Client: What is the target, and where does the nanobody sit on it?

Target sequence: MQQLGRLPTGRMNKTEAAYAAVLAARLHAGEILWFRFEAHKLRLADNTFYTPDFTVITAAGQTEYHEVKGRWTDKARAKTKIAADQYPYRFIAIQRDGRHGWRVEDLTGRRW

Starting nanobody: EVQLVESGGGLVQPGGSLRLSCAASGFTYSDSIDSWVRQAPGKGLEWIGRIDSDGSPKYNPSLESLVTISRDNSKNTLYLQMNSLRAEDTATYYCARLNRYYPGGNLTYKLYWGQGTTVTVSS

A model of the two together, with the target as the first chain:
């Protein structure tokens, strides 16, 4: 049965949970078809893995991985870019921008 | 400043009806999605439905027969009509507005919440 309006729970920190509400609003608007917190673990190298915060399926059927930070560091950005270079998905950096805002940056390294 | 203020909550008997209001102020006219969400005590958030800029509502299928969402643009007010209320409809009800805009050409989402209005369905 379709689970509309619910937010994933459990291990999300407050910033991730607040962003999940944005994804829920987009889901109800029909812009995305589905999202899930930490749904996929991506292998970057032998014994090196990356679990993006959210997996998102867009209305066009594309897979996007959204990584949410209050503050982005060069190290965090580098890990996401490494994943973006190896996988044919979109990789989206989300930075909290004030109490209500979320700045969006596409880190996809390839034309997919 | 930007505000969303819910009102209309209170105590209602089972089988009753209630209309909630969400007054919006301080917003510029932009691409937005307005939603009603509720949270029962000890539970997670449950999306009730939304109305977009064209005025077309969509509902959580499990609630669709029980609720109606409308908007009065002249009063900048969003409404939630609830009918045939039951004890499980006891919750805090929130309105939310998601705006999209492009400062400096980059996409930014802004999500605003009201403070909530409490509905208690009890004999």
């Amino acid at each position: 049965m379709q689970q509309l309006g619910r937010l994933p729970t459990g291990r999300m920190n407050k910033t991730e949970a607040a962003y999940a509400a944005v994804l829920a609003a987009r889901l109800h608007a029909g812009e995305i078809l589905w999202f899930r917190f930490e749904a996929h673990k991506l292998r970057l190298a032998d014994n090196t893995f990356y679990t993006p915060d959210f997996t998102v399926i867009t209305a066009a059927g594309q897979t996007e991985y959204h990584e949410v930070k209050g503050r982005w560091t060069d190290k965090a950005r580098a890990k996401t870019k490494i994943a973006a270079d190896q996988y044919p998905y979109r990789f989206i950096a989300i930075q909290r921008d004030g109490r209500h805002g979320w700045r969006v940056e596409d880190l996809t390294g390839r034309r997919w | 400043e930007v505000q969303l203020v819910e009102s209309g909550g209170g105590l209602v008997q089972p089988g009753g009806s209630l209309r909630l209001s969400c007054a919006a102020s301080g917003f510029t006219y932009s691409d937005s999605i307005d939603s009603w969400v509720r949270q029962a005590p000890g539970k997670g958030l449950e999306w009730i439905g939304r109305i977009d800029s064209d005025g077309s509502p969509k509902y959580n299928p499990s609630l669709e027969s029980l609720v109606t969402i409308s908007r009065d643009n002249s009063k900048n007010t969003l409404y939630l009509q609830m009918n045939s209320l039951r004890a499980e409809d006891t919750a805090t009800y929130y309105c939310a507005r998601l705006n999209r805009y492009y400062p400096g050409g980059n996409l930014t989402y802004k999500l605003y919440w009201g403070q909530g209005t409490t509905v208690t369905v009890s004999s």

Consultant: It is a DUF1064 domain-containing protein from Burkholderiaceae. The site combines a helix bearing Val22 and Arg26 with a strand bearing Trp102 and Val104, along which the binder's CDR3 pairs backbone to backbone. Numbering is sequential along each chain. Every structure and binding verdict here comes from prediction, not measurement.

Client: The starting design is our reference. Binder Thr108 only grazes target Asp97, Trp102 and Arg103. Is Thr108Arg predicted to bind tighter, looser or the same?

Consultant: Much looser, with no reliable bound arrangement. A positive charge beside target Arg103 may be unwelcome in this sequence, though no modelled contacts confirm that.

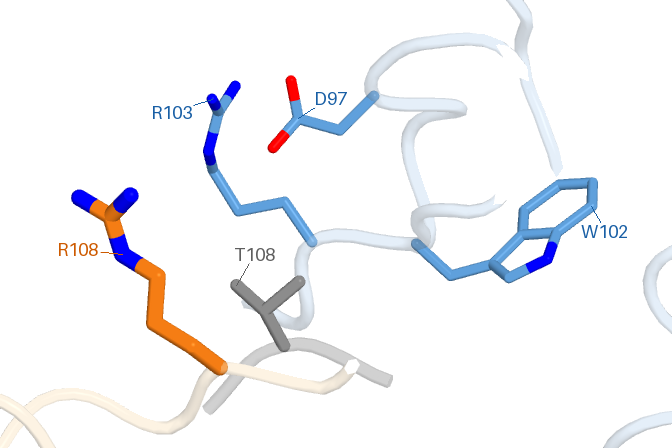
Thr108Arg is shown with the old side chain gray, the new one orange, and target Asp97, Trp102 and Arg103 blue. Dashes in these pictures mark polar contacts in a single prediction; a bond that most other predictions lack is treated as absent in the text.

Client: At that same position, does Thr108Ile improve predicted binding, or is it a liability?

Consultant: It improves predicted binding and becomes the reference. Isoleucine rests against target Arg103, probably covering the nonpolar stem of that side chain better than threonine does.

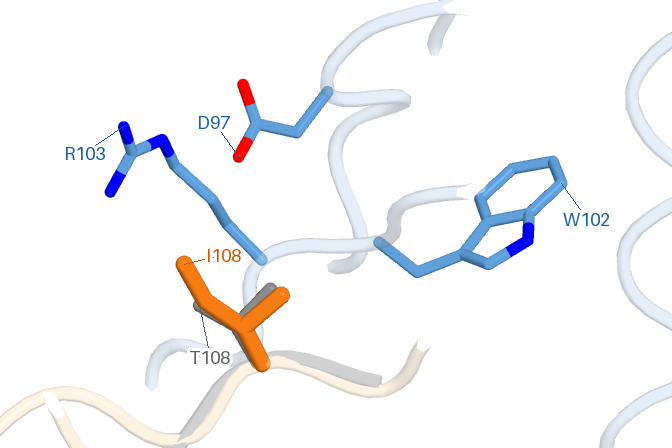
Thr108Ile appears beside target Asp97, Trp102 and Arg103.

Client: Binder Asn106 has no lasting target contact. What is the expected outcome of Asn106Tyr?

Consultant: Likely impaired relative to the reference. The tyrosine lies against target Arg103, and binder Arg50 gains a hydrogen bond to the backbone of target His28. These added contacts don't explain the decline.

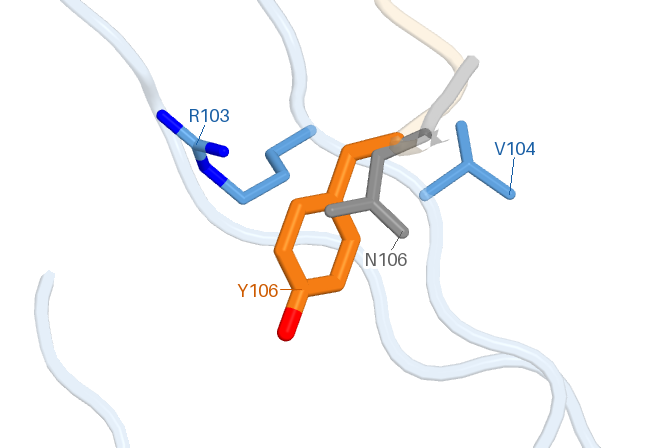
Asn106Tyr is drawn with target Arg103 and Val104.

Client: Binder Leu98 touches target Ala25, Leu107 pairs with Val104, and Lys110 skims His100 and Gly101. Binder Tyr109 nestles against target Val22, Arg26 and Val104, hydrogen bonding to Arg26 and, through the backbones, to Trp102. What is the verdict on Leu98Gln + Leu107Tyr + Tyr109His + Lys110Ser?

Consultant: Far looser in the prediction, which finds no dependable complex. Making several packing residues more polar could be responsible, but this trial cannot separate them.

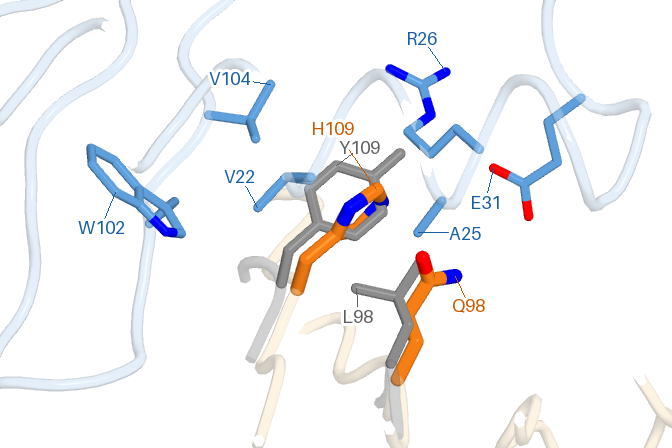
Tyr109His and Leu98Gln appear with target Val22, Ala25, Arg26 and Val104.

Client: Binder Leu107 meets target Val104 through both side-chain packing and a backbone hydrogen bond. Does Leu107Ile help or hurt?

Consultant: It's a predicted liability. Both contacts survive, so the cause is unclear. Isoleucine branches closer to the backbone and may fit this spot less comfortably.

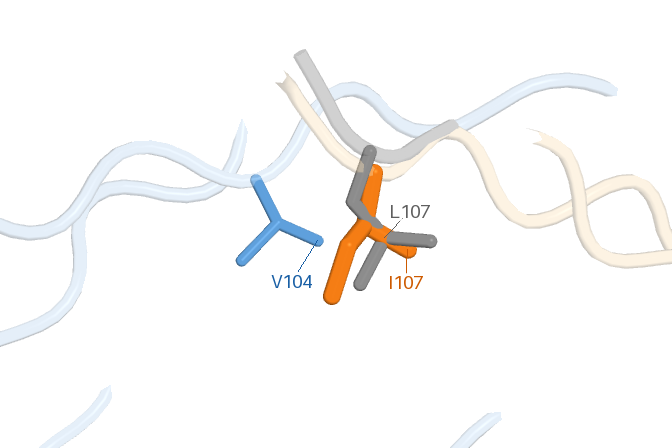
Leu107Ile sits next to target Val104.

Client: What should we expect from Tyr109Lys, replacing the binder ring that spans the target's helix and strand?

Consultant: Binding is likely much impaired relative to the reference, and no convincing pose emerges. Lysine lacks the broad aromatic face and would bring a positive charge near target Arg26, either of which could matter.

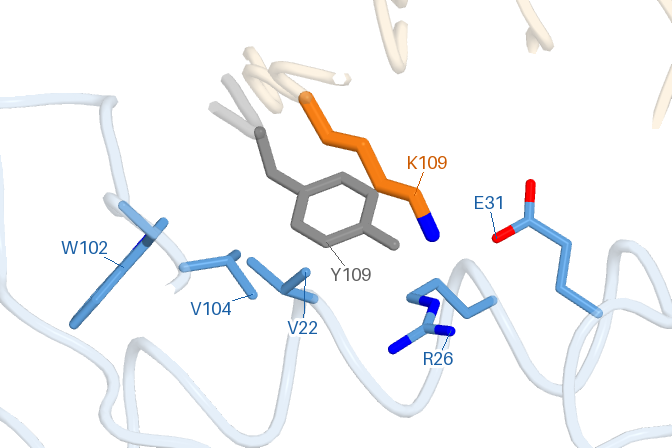
Tyr109Lys is shown among target Val22, Arg26, Glu31, Trp102 and Val104.

Client: Tyr109His puts a different ring in that same place. Tighter, looser or the same?

Consultant: Much looser, as modelled, with no settled placement on the target. Histidine is smaller and more polar, so it probably cannot cover target Val22 and Val104 as tyrosine does. This mutation alone could account for the earlier combination's result.

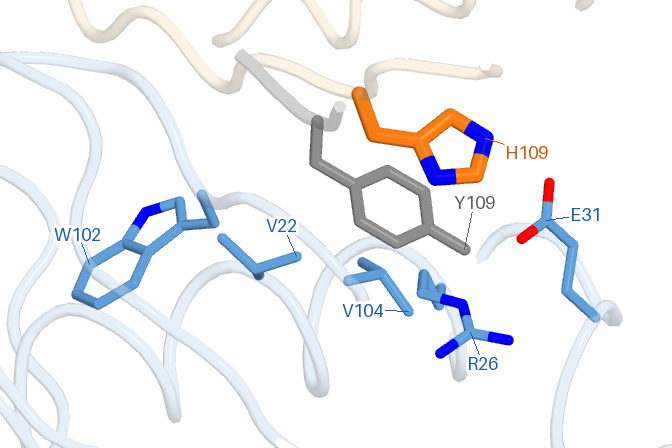
Tyr109His is drawn with target Val22, Arg26, Glu31, Trp102 and Val104.

Client: Binder Ile33, in CDR1, touches target Ala29, Arg100 forms a salt bridge with Glu31, and Tyr112 leans on His100. Is Ile33Leu + Arg100Lys + Tyr109His + Tyr112Leu an improvement or a liability?

Consultant: A large predicted liability, again without a trustworthy complex. Since Tyr109His is so damaging by itself, we learn little about the other three mutations.

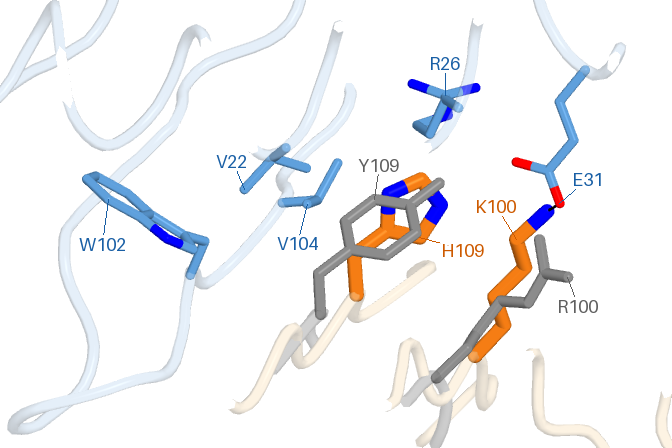
Tyr109His and Arg100Lys appear with target Val22, Arg26, Glu31 and Val104.

Client: How is Tyr109Arg expected to fare, in place of the ring lying against target Arg26 and the two valines?

Consultant: Likely far worse than the reference, with no reliable binding mode. Arginine has a flat end, but its charge plausibly suits neither the nonpolar valines nor the neighbouring target arginine.

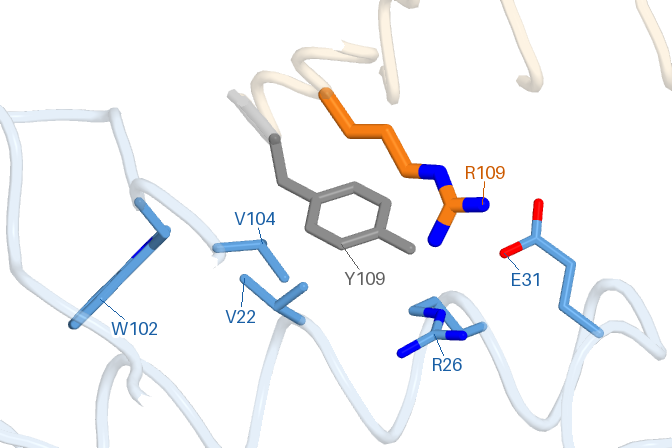
Tyr109Arg is shown near target Val22, Arg26, Glu31, Trp102 and Val104.

Client: Back at the binder leucine resting on target Val104, give a verdict on Leu107Trp.

Consultant: Predicted looser. The backbone bond holds, but the side chain no longer packs against Val104. Binder Leu98 now reaches target Arg26, and binder Asn106 reaches Val104 and Glu105. However, binder Tyr109 loses its hydrogen bond to Arg26, and Leu111 loses one to His100. The bulky ring seems to shift the loop.

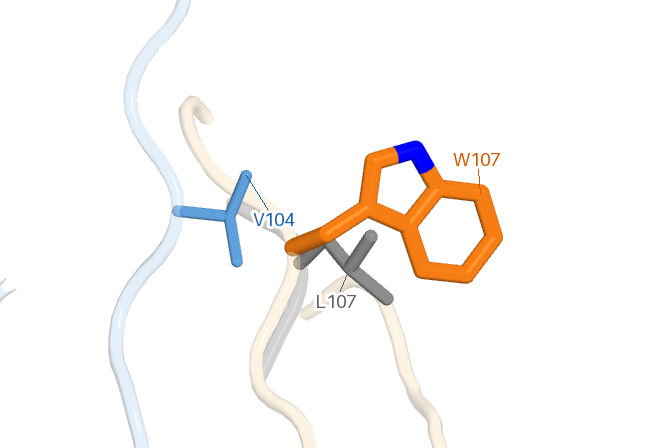
Leu107Trp appears beside target Val104.

Client: Binder Asp54 in CDR2 and Pro103 and Asn106 in CDR3 make no consistent target contact, while Ile108 lies on target Arg103. Does Asp54Ser + Pro103Ser + Asn106Tyr + Ile108Arg improve binding, or is it a liability?

Consultant: It improves predicted binding, and all four mutations enter the reference. Binder Arg108 forms a salt bridge with target Asp97 while lying along Arg103, and Tyr106 covers target Arg103 and Glu105. Binder Tyr109 gains a hydrogen bond to target Glu31, Leu111 loses one to His100, and neither serine engages the target.

Tyr106 and Arg108 each fare badly when introduced alone, so context matters. Perhaps removing the proline lets the loop place them differently, or perhaps they support each other. No single mutation can take the credit.

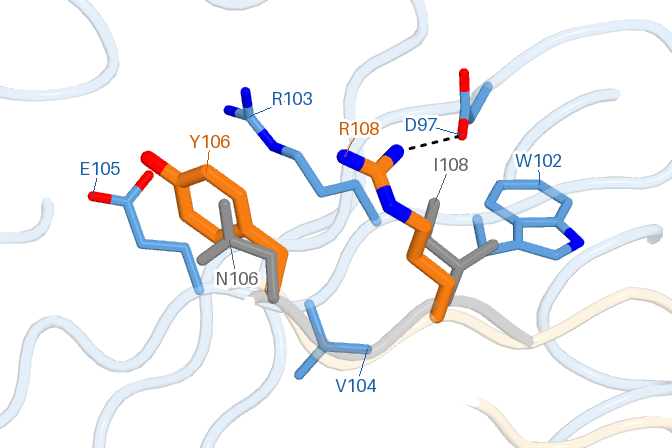
Ile108Arg and Asn106Tyr are drawn with target Asp97, Arg103 and Glu105.

Client: Now take Ser103Gly + Tyr106Thr + Leu107Trp + Tyr109Leu, changing a noncontacting serine and three binder residues along the target strand. What is expected?

Consultant: Likely greatly impaired relative to the reference. Gly103 makes no steady contact, and Thr106 touches target Arg103 and bonds to the Val104 backbone but gives up Glu105. Trp107 keeps only its backbone bond. Leu109 contacts target Trp102 and Val104 but loses Val22, Arg26 and Glu31. Like charges also approach, with binder Arg100 near target Arg26 and binder Arg108 near target Arg103. Lost helix contacts and repulsion may both contribute.

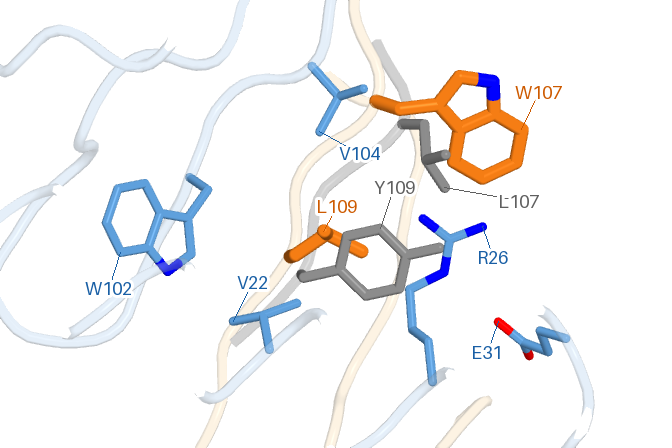
Tyr109Leu and Leu107Trp appear with target Val22, Arg26, Trp102 and Val104.

Client: Binder Pro57, in CDR2, has no persistent target contact. Is Pro57Thr tighter, looser or the same?

Consultant: Tighter by prediction, and it becomes the reference. Threonine doesn't engage the target either, so contacts offer no explanation. An indirect effect on backbone shape is possible.

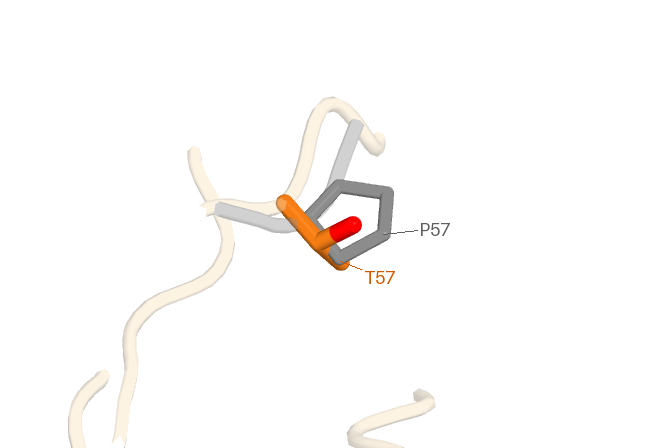
Pro57Thr is shown with no target residue near enough to draw.

Client: Binder Lys110 now rests against target His100 and Gly101. Is Lys110Pro a benefit or a liability?

Consultant: A severe predicted liability, leaving no credible bound pose. Its binder neighbours, Tyr109 and Leu111, both make backbone hydrogen bonds to the target in the reference. Proline restricts backbone angles and probably disrupts that pairing.

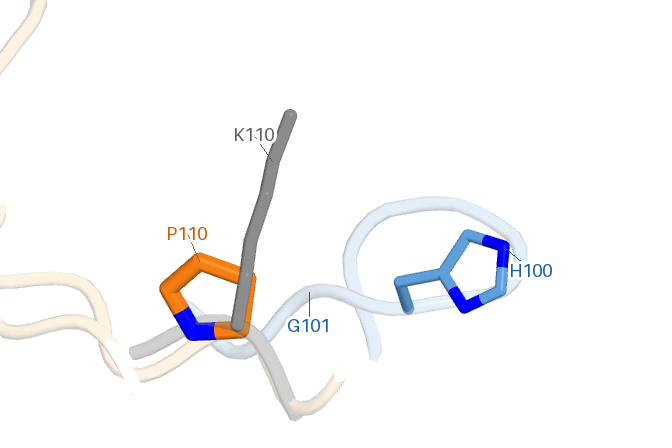
Lys110Pro sits beside target His100 and Gly101.

Client: Binder Leu107 still lies against target Val104. What is the expected outcome of Leu107Trp in the current reference?

Consultant: Likely strongly impaired. Tryptophan again retains the backbone bond and loses the side-chain packing. Seeing this in two backgrounds suggests that the position needs leucine's shape more than extra hydrophobic bulk.

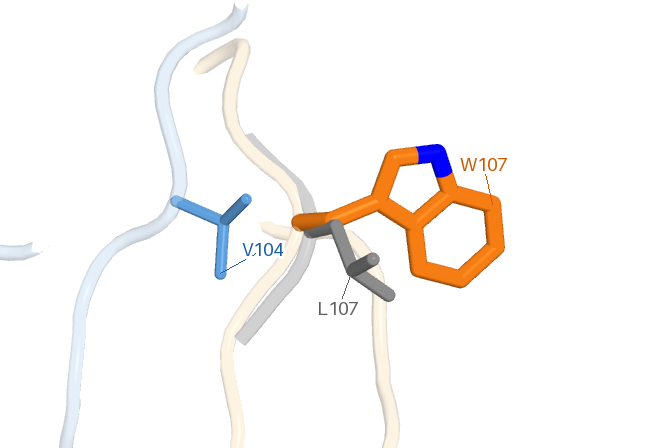
Leu107Trp is drawn with target Val104.

Client: Binder Arg100 pairs with target Glu31, Tyr106 covers Arg103 and Glu105, and Tyr112 touches His100. Binder Leu111 sits on target Ala21 and Val22 and bonds to the His100 backbone. Your verdict on Arg100His + Tyr106Glu + Leu111His + Tyr112Lys?

Consultant: Predicted far looser. The Glu31 salt bridge becomes a hydrogen bond, and binder Glu106 only brushes target Arg103. His111 keeps leucine's contacts, while Lys112 both touches and hydrogen bonds to target His100. Binder Tyr109 gains packing with target Tyr19 and Trp102 but loses its bond to Glu31. Lost charge pairing, reduced coverage at 106 and a polar ring on a nonpolar patch are all plausible causes, none isolated here.

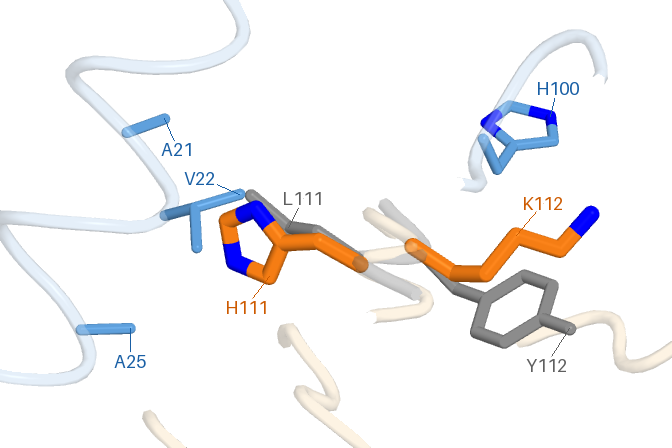
Leu111His and Tyr112Lys appear with target Ala21, Val22, Ala25 and His100.

Client: Which design ranks best overall?

Consultant: The one carrying Asp54Ser + Pro57Thr + Pro103Ser + Asn106Tyr + Thr108Arg relative to the start. Its predicted binding is far better than the starting nanobody's, and its interface is confidently modelled.

Final sequence: EVQLVESGGGLVQPGGSLRLSCAASGFTYSDSIDSWVRQAPGKGLEWIGRIDSSGSTKYNPSLESLVTISRDNSKNTLYLQMNSLRAEDTATYYCARLNRYYSGGYLRYKLYWGQGTTVTVSS

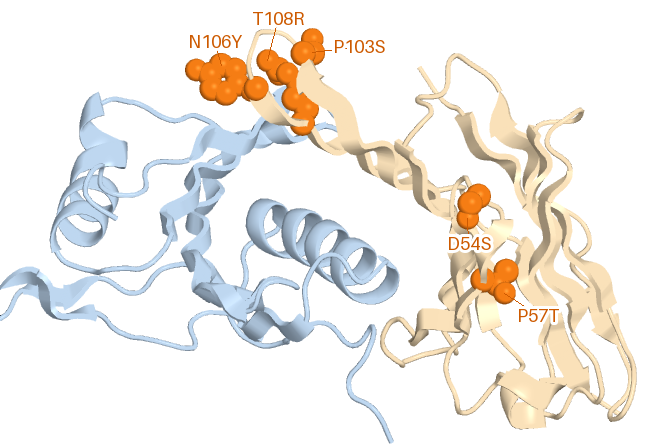
The whole final complex shows the target in pale blue, the binder in pale orange, and side chains differing from the start as orange spheres.

Client: What does this target want from a binder?

Consultant: The predictions favor a CDR3 whose positions 107, 109 and 111 pair with the backbone of target Val104, Trp102 and His100. They strongly favor tyrosine at 109, joining helix and strand through packing and hydrogen bonds, and leucine at 107.

The best model also keeps nonpolar binder Ile33, Leu98 and Leu111 on the helix, aromatic Trp47 and Tyr112 against target histidines, and Arg100 opposite target Glu31, although none is tested alone. Binder Tyr106 and Arg108 are favored only in combination, alongside the two serines, while isoleucine helps at 108 by itself. Threonine is preferred to proline at 57 despite lacking target contact.

The predictions argue against histidine or positively charged side chains at binder position 109, isoleucine or tryptophan at 107, and proline at 110.